# Fitting a minibinder to a halobacterial DUF7344 protein

The starting design is a 92-residue minibinder containing both strands and helices, and it has no reliably predicted way of sitting on its target, a DUF7344 domain-containing protein from Halobacteria. All structures and binding effects here come from computation, not experiment.

Target: MTTETSNAESRTGTDSLPANTIFELLLDDQRRDALQYLSGKVGAVALEDLVAQVALRDGEASGTRVDAITAGFRHNHLPKLIDAAVVRYDTDAGTVERRPEAAALDPFLQLARRYEP

Starting binder: MRKVLRVSFEEALERVKEAIREFYERREKDERLPARSVSIYIAKDGDDFYLEIDGPLSPYDDLEFRLTAEEAEEIAERVEDYPLVRVYRFRN

Folding the sequences together gives this model.
């Protein structure tokens, strides 16, 4: 069946992206570190705390480096995580919260931990 | 993935104070440390309240306690005036 016959309002023709979405989110080290940190939290966390955790994993803590990591999250990583509906960000509070949908990532995050240095 | 401790109010308070003191000690010893504060999160999950301390100096030892709302708030009130301590109060 060609992909053009998917016009029959079928949802099955687009479900290949959930696995691809998972892998895309987990490809970046900083996104994995952030998702791992969030998976252990009851609620929202301050972006500053998330960035501090990522910086600790990187071994680099200069104010300039922390600012760069923060900017990367604000402009790249958070948008990707929000678009995938795995986190939400509260601009007034400056906090990030894991959404329930992110539970799909947990098995992959647990497996990835085995291969972390 | 969540580690939750059921302890008495007194034990939770002592552990919170110890975590704050440990943060001050580690911060003075490691100028490369990115963390600038100790964050205390008070969150509700269903009928339970959780007080969680973000342990930025220990990637494996975040402290999370199941407490009553009154217990969590009293701990927060006792420590929120400490230098570099921030308290966040959330609803789930």
């Amino acid at each position: 069946m060609t992909t053009e016959t998917s016009n029959a309002e079928s949802r099955t023709g687009t479900d290949s992206l959930p696995a691809n979405t998972i892998f895309e989110l987990l490809l970046d080290d900083q996104r994995r570190d952030a998702l791992q940190y969030l998976s252990g939290k009851v609620g929202a966390v301050a972006l500053e705390d998330l960035v501090a955790q990522v910086a600790l994993r990187d071994g680099e803590a200069s104010g300039t480096r922390v600012d760069a990591i923060t900017a990367g999250f604000r402009h790249n990583h958070l948008p990707k995580l929000i678009d995938a509906a795995v986190v939400r960000y509260d601009t007034d509070a400056g906090t990030v919260e894991r959404r329930p949908e992110a539970a799909a990532l947990d098995p992959f995050l647990q497996l990835a931990r085995r291969y972390e240095p | 993935m969540r580690k939750v401790l059921r302890v008495s109010f007194e034990e939770a308070l002592e552990r919170v104070k110890e975590a704050i003191r440990e943060f001050y000690e580690r911060r003075e010893k490691d100028e490369r440390l990115p963390a600038r504060s100790v964050s205390i999160y008070i969150a509700k999950d269903g009928d339970d309240f959780y007080l969680e301390i973000d342990g930025p100096l220990s990637p494996y030892d975040d402290l999370e306690f199941r407490l009553t709302a009154e217990e969590a708030e009293e701990i927060a009130e006792r420590v929120e005036d400490y230098p570099l301590v921030r308290v966040y109060r959330f609803r789930n």

Each variant is built on and compared with the reference, the best design so far. Mutations are always in the binder, and target residues are marked as such.

## The binder's tail and sheet

Problem: Does F90L reduce predicted binding?

Solution: No, it increases it. The binder now adopts a defined pose, with loop residue L90 against target A44. Leucine may fit this small nonpolar patch better than a rigid ring. F90L becomes the reference.

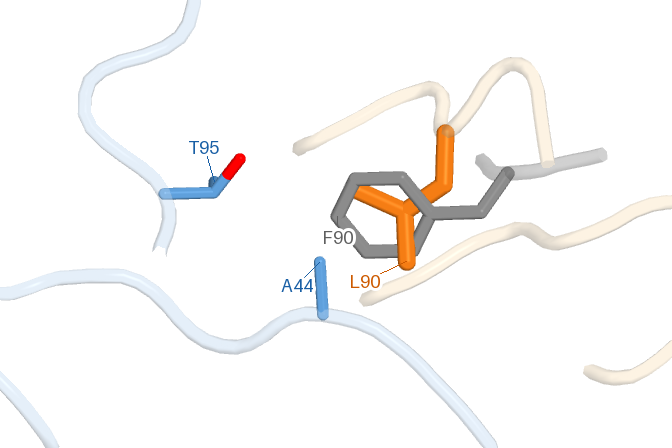
F90L near target A44 and T95, with the old side chain gray, the new one orange and target residues blue. Here and below, any dashes link polar atoms that lie close in one sampled model; the text counts only contacts that most of the models share.

Problem: Does S39T/D54E retain less predicted affinity than the reference?

Solution: Yes, far less, and the pose becomes uncertain. In the reference, strand residue S39 hydrogen-bonds to target D49. Loop residue D54 hydrogen-bonds to target Y37 and forms a salt bridge with target K41, but lies near the like-charged target D49. Either enlarged side chain could upset this arrangement.

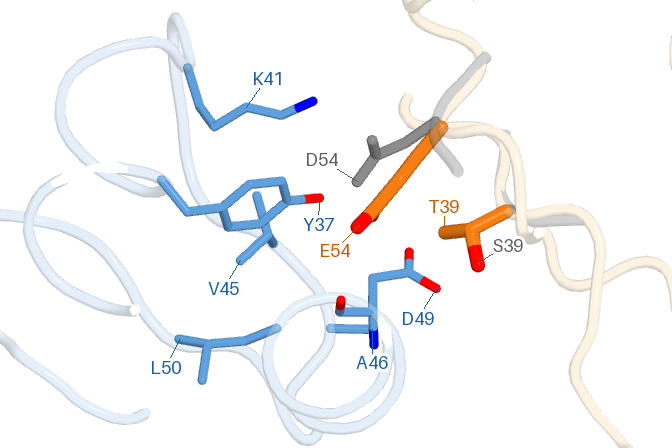
S39T/D54E laid onto the earlier pose, near target Y37, K41 and D49.

Problem: Would R32V/Y41H/Y88I make the binder better?

Solution: Probably not; it looks much worse, with no dependable pose. Loop residue R32 only grazes the target, so the strand tyrosines are likelier causes. Y41 rests on target V45 and hydrogen-bonds to target D49 and the backbone of target A46, while Y88 lies against target A46 and T95.

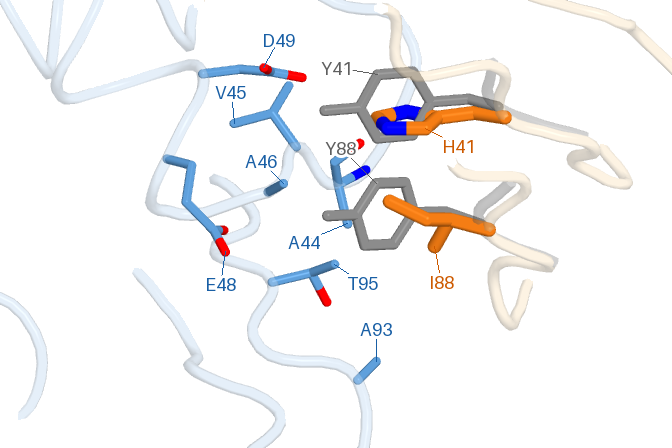
Y41H and Y88I laid onto the earlier pose, near target V45, A46, D49 and T95.

Problem: Characterise the predicted binding outcome of E52A/Y88F.

Solution: Severely impaired binding, without a settled pose. Alanine cannot make the salt bridge from strand residue E52 to target K41. Phenylalanine keeps the ring that meets target A46 and T95 but lacks the hydroxyl. Their effects cannot be separated here.

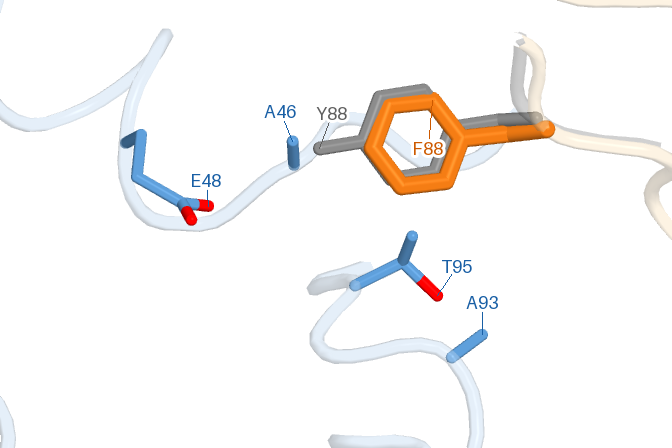
Y88F laid onto the earlier pose, near target A46 and T95.

Problem: E52L: good idea or bad idea for binding?

Solution: Bad idea; predicted binding drops sharply and the pose is lost. Leucine offers similar bulk but cannot pair with target K41, suggesting that this position needs a polar group.

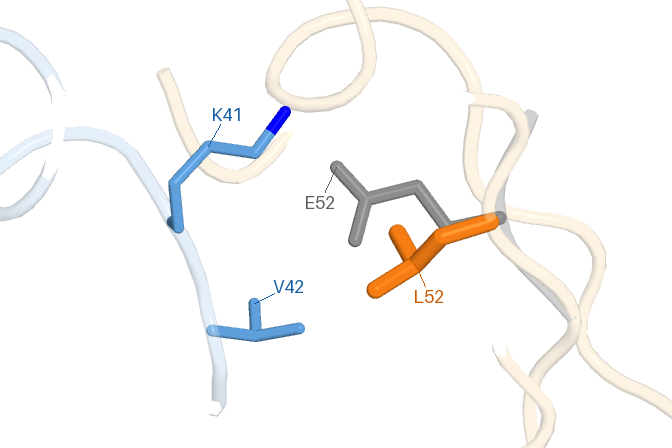
E52L laid onto the earlier pose, near target K41 and V42.

## Around target Y37 and D49

Problem: Gain, loss or no change from R2P/D54I?

Solution: A predicted gain. I54 gives up aspartate's polar contacts and settles against target V45 and D49, while binder D62 picks up a hydrogen bond to target Y37. Replacing charge repulsion with packing plausibly helps, though R2P may contribute: it removes a glancing contact with the target's G40–V42 stretch. Both mutations join the reference.

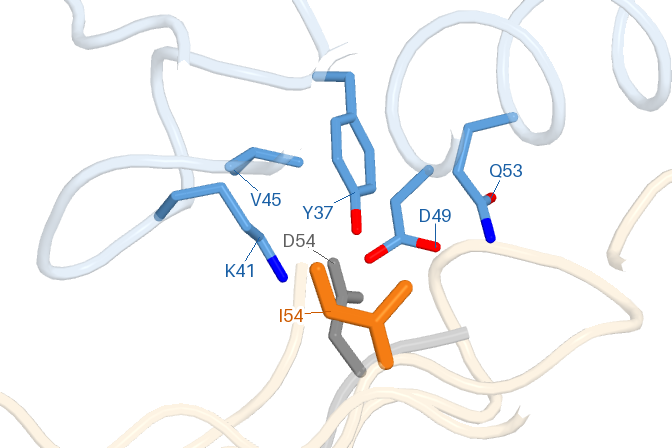
D54I among target Y37, K41, V45, D49 and Q53.

Problem: Does P59M/E64Q reduce predicted binding?

Solution: No, binding holds about level. Q64, on a strand, hydrogen-bonds to the backbone of target G40, where E64 only brushed target V42. However, loop residue P59's packing against target Y37 gives way to faint methionine contacts with target Q53 and L56, and binder I54 leaves target V45. These changes may cancel. The reference stays.

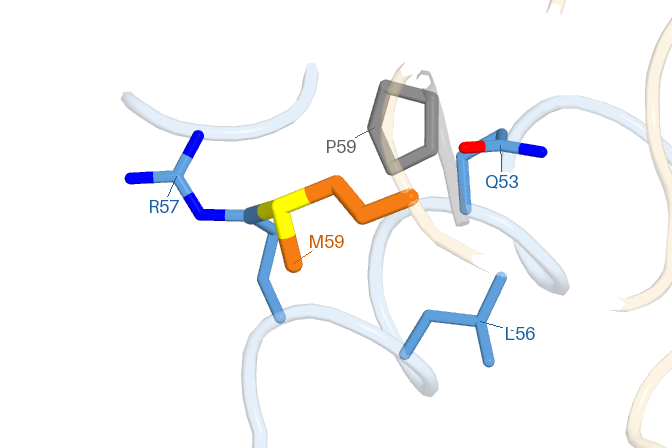
P59M near target Q53, L56 and R57, with the old binder laid onto the new pose.

Problem: Does R36H/I54R retain less predicted affinity than the reference?

Solution: Yes, much less. Loop position 36 is marginal with either residue. R54 reaches the backbone of target A44 instead of lying against target V45 and D49. The pose shifts, and binder D62 loses its hydrogen bond to target Y37. Arginine may be too long for this spot.

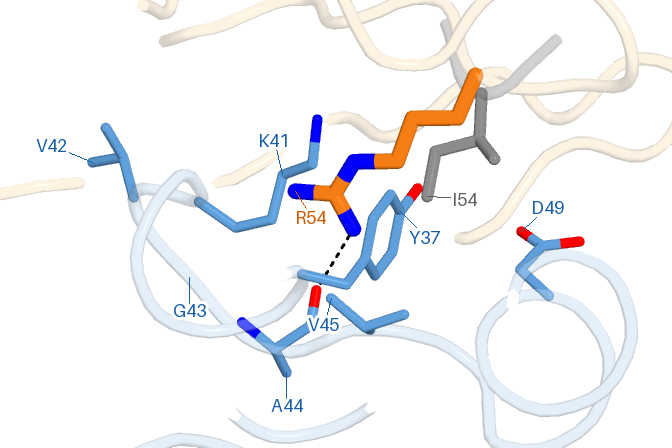
I54R near target A44, V45 and D49.

Problem: Would Y41H/E64V make the binder better?

Solution: Probably not; it looks far worse. H41 still meets target V45, but trades tyrosine's hydrogen bonds to target A46 and D49 for one to the backbone of target A44. Position 64 skims target V42 either way, so histidine's shorter reach is the likelier cause.

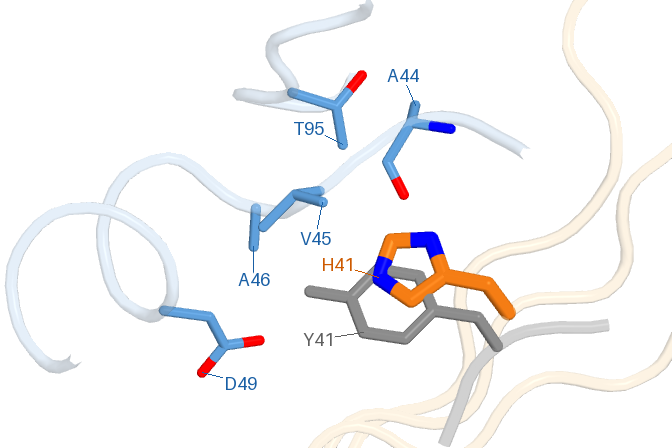
Y41H near target A44, V45, A46 and D49.

Problem: Characterise the predicted binding outcome of D62P.

Solution: Essentially unchanged binding. Proline in this loop gives up the hydrogen bond to target Y37 and a salt bridge with target K41, and binder I54 slips off target V45. The contacts do not explain why this costs so little. The reference stays.

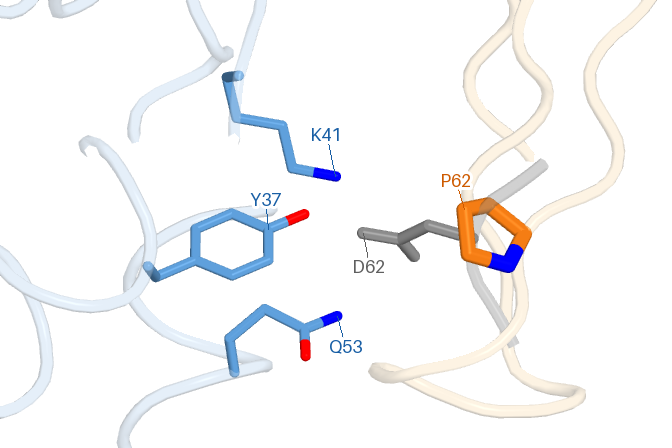
D62P near target Y37, K41 and Q53.

Problem: S39N/I54S: good idea or bad idea for binding?

Solution: Bad idea; predicted binding drops. N39 keeps the hydrogen bond to target D49 and S54 adds another, while binder S37 and the backbone of binder R36 bond to target E48. These bonds may not repay the loss of isoleucine's packing, since exposed polar groups already bond well to water.

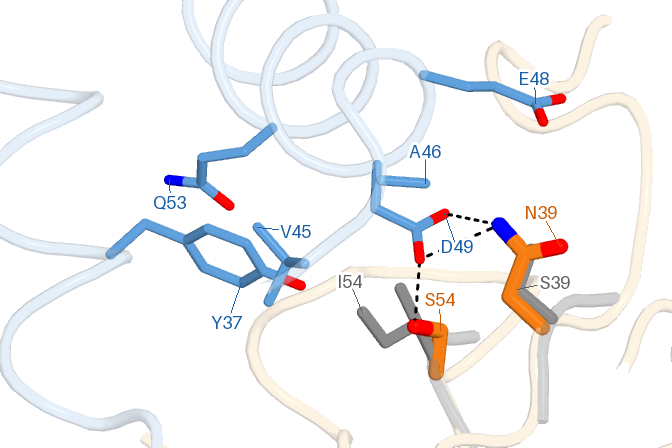
S39N/I54S near target V45, E48 and D49.

## Along the target's K41–A46 loop

Problem: Gain, loss or no change from D45I?

Solution: A predicted loss. Aspartate and isoleucine at this strand position both lie against target V42, so the contacts offer no explanation. A nonpolar neighbour does not guarantee that a more hydrophobic residue will help.

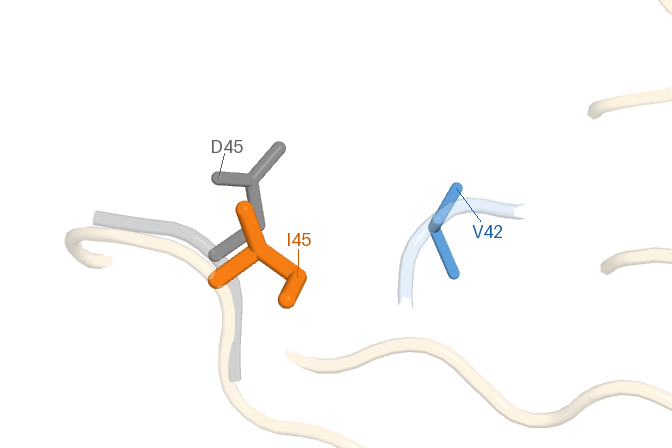
D45I beside target V42.

Problem: Does Y41W reduce predicted binding?

Solution: Yes, drastically, leaving no credible pose. Tryptophan is bulkier and lacks tyrosine's hydroxyl, so it probably cannot both fit against target V45 and bond to target A46 and D49. With the histidine variants, this points to a specific need for tyrosine.

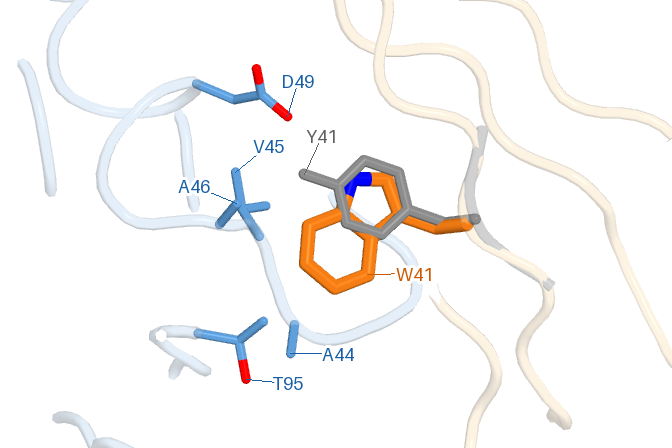
Y41W laid onto the earlier pose, near target V45, A46 and D49.

Problem: Does E52N/E64Q/R78K retain less predicted affinity than the reference?

Solution: No, it holds more. N52 exchanges the salt bridge with target K41 for a hydrogen bond to the backbone of target V42, and Q64 bonds to the backbone of target G40 and V42. Binder P34 also gains contact with target A55, while helix position 78 makes no lasting contact with either residue. Amides seem to suit this loop's exposed backbone, so position 52 apparently needs polarity rather than charge. All three mutations are carried forward, none tested alone.

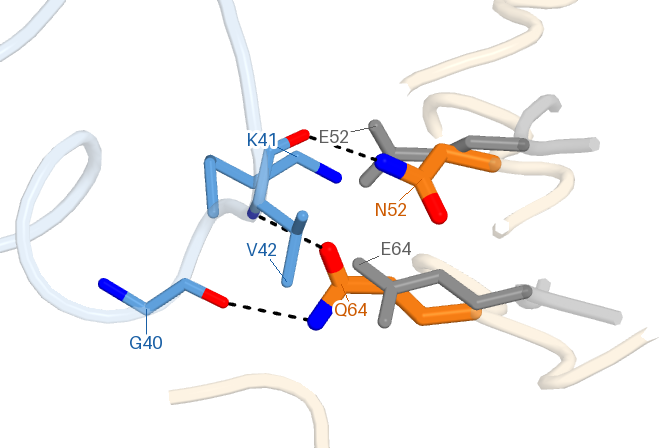
E52N and E64Q beside target G40, K41 and V42.

Problem: Would N52Q/I53L make the binder better?

Solution: Probably, yes. Q52 keeps the backbone hydrogen bond to target V42 and also nestles against that residue, although binder Q64 loses its own bond there. Next door on the strand, L53 drops isoleucine's faint contact with target K41. Glutamine's extra length may explain the predicted gain, but I53L could act indirectly. Both enter the reference.

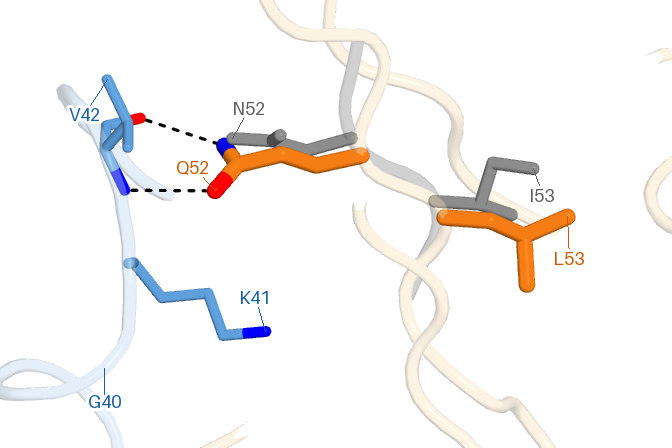
N52Q/I53L beside target G40, K41 and V42.

Problem: Characterise the predicted binding outcome of D62A/L90M.

Solution: Greatly impaired binding. A62 loses aspartate's hold on target Y37 and only grazes target K41. M90 keeps target A44 but swaps target G43 for T95. Binder A43 leaves target V42, and binder I54 moves from target Y37 and Q53 toward K41. The earlier tolerance of D62P casts suspicion on L90M, but alanine is not proline and the reference has since changed.

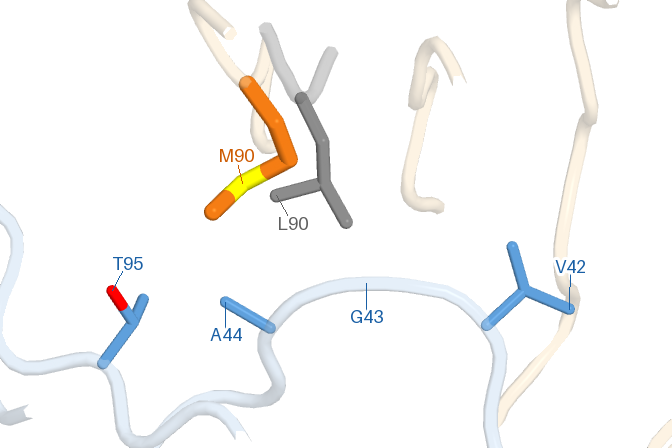
L90M near target G43, A44 and T95.

## What the target wants

The best design overall is the N52Q/I53L variant, which differs from the start by R2P/E52Q/I53L/D54I/E64Q/R78K/F90L. It has a confidently modelled interface and far better predicted binding.

Final binder: MPKVLRVSFEEALERVKEAIREFYERREKDERLPARSVSIYIAKDGDDFYLQLIGPLSPYDDLQFRLTAEEAEEIAEKVEDYPLVRVYRLRN

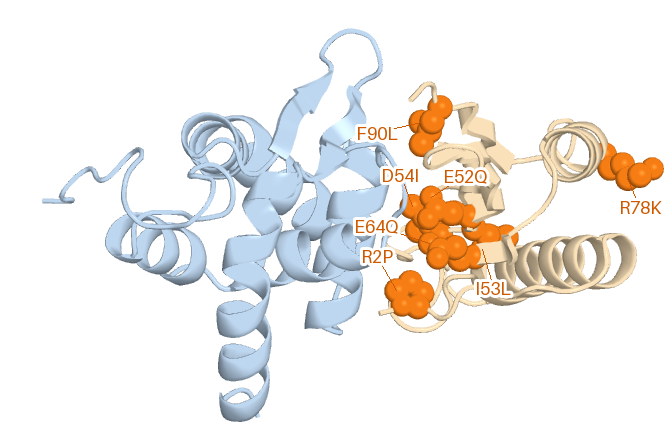
The final complex, with the target pale blue, the binder pale orange and side chains that differ from the start as orange spheres.

Along the target's loop, the predictions favor leucine at binder position 90 against target G43 and A44, and glutamines at binder positions 52 and 64 bonding to the backbone of target V42 and G40. Around target D49, they favor binder Y41 for combined packing and hydrogen bonding, a small hydrogen-bonding S39, and a nonpolar I54 that also meets target Y37 and Q53.

Other binder residues complete the modelled interface. Y88 covers target A46, R86 pairs with target E48, A43 and Y50 lie against target V42, and P34 and P59 meet target L56. D62 engages target Y37 and K41, though proline was tolerated there.

The predictions argue against replacing binder Y41, putting a nonpolar residue at binder position 52, or making D45I. Less certainly, since the evidence comes from combined mutations, they disfavor charged or small polar residues at binder position 54, changes to binder Y88, and the D62A/L90M pair.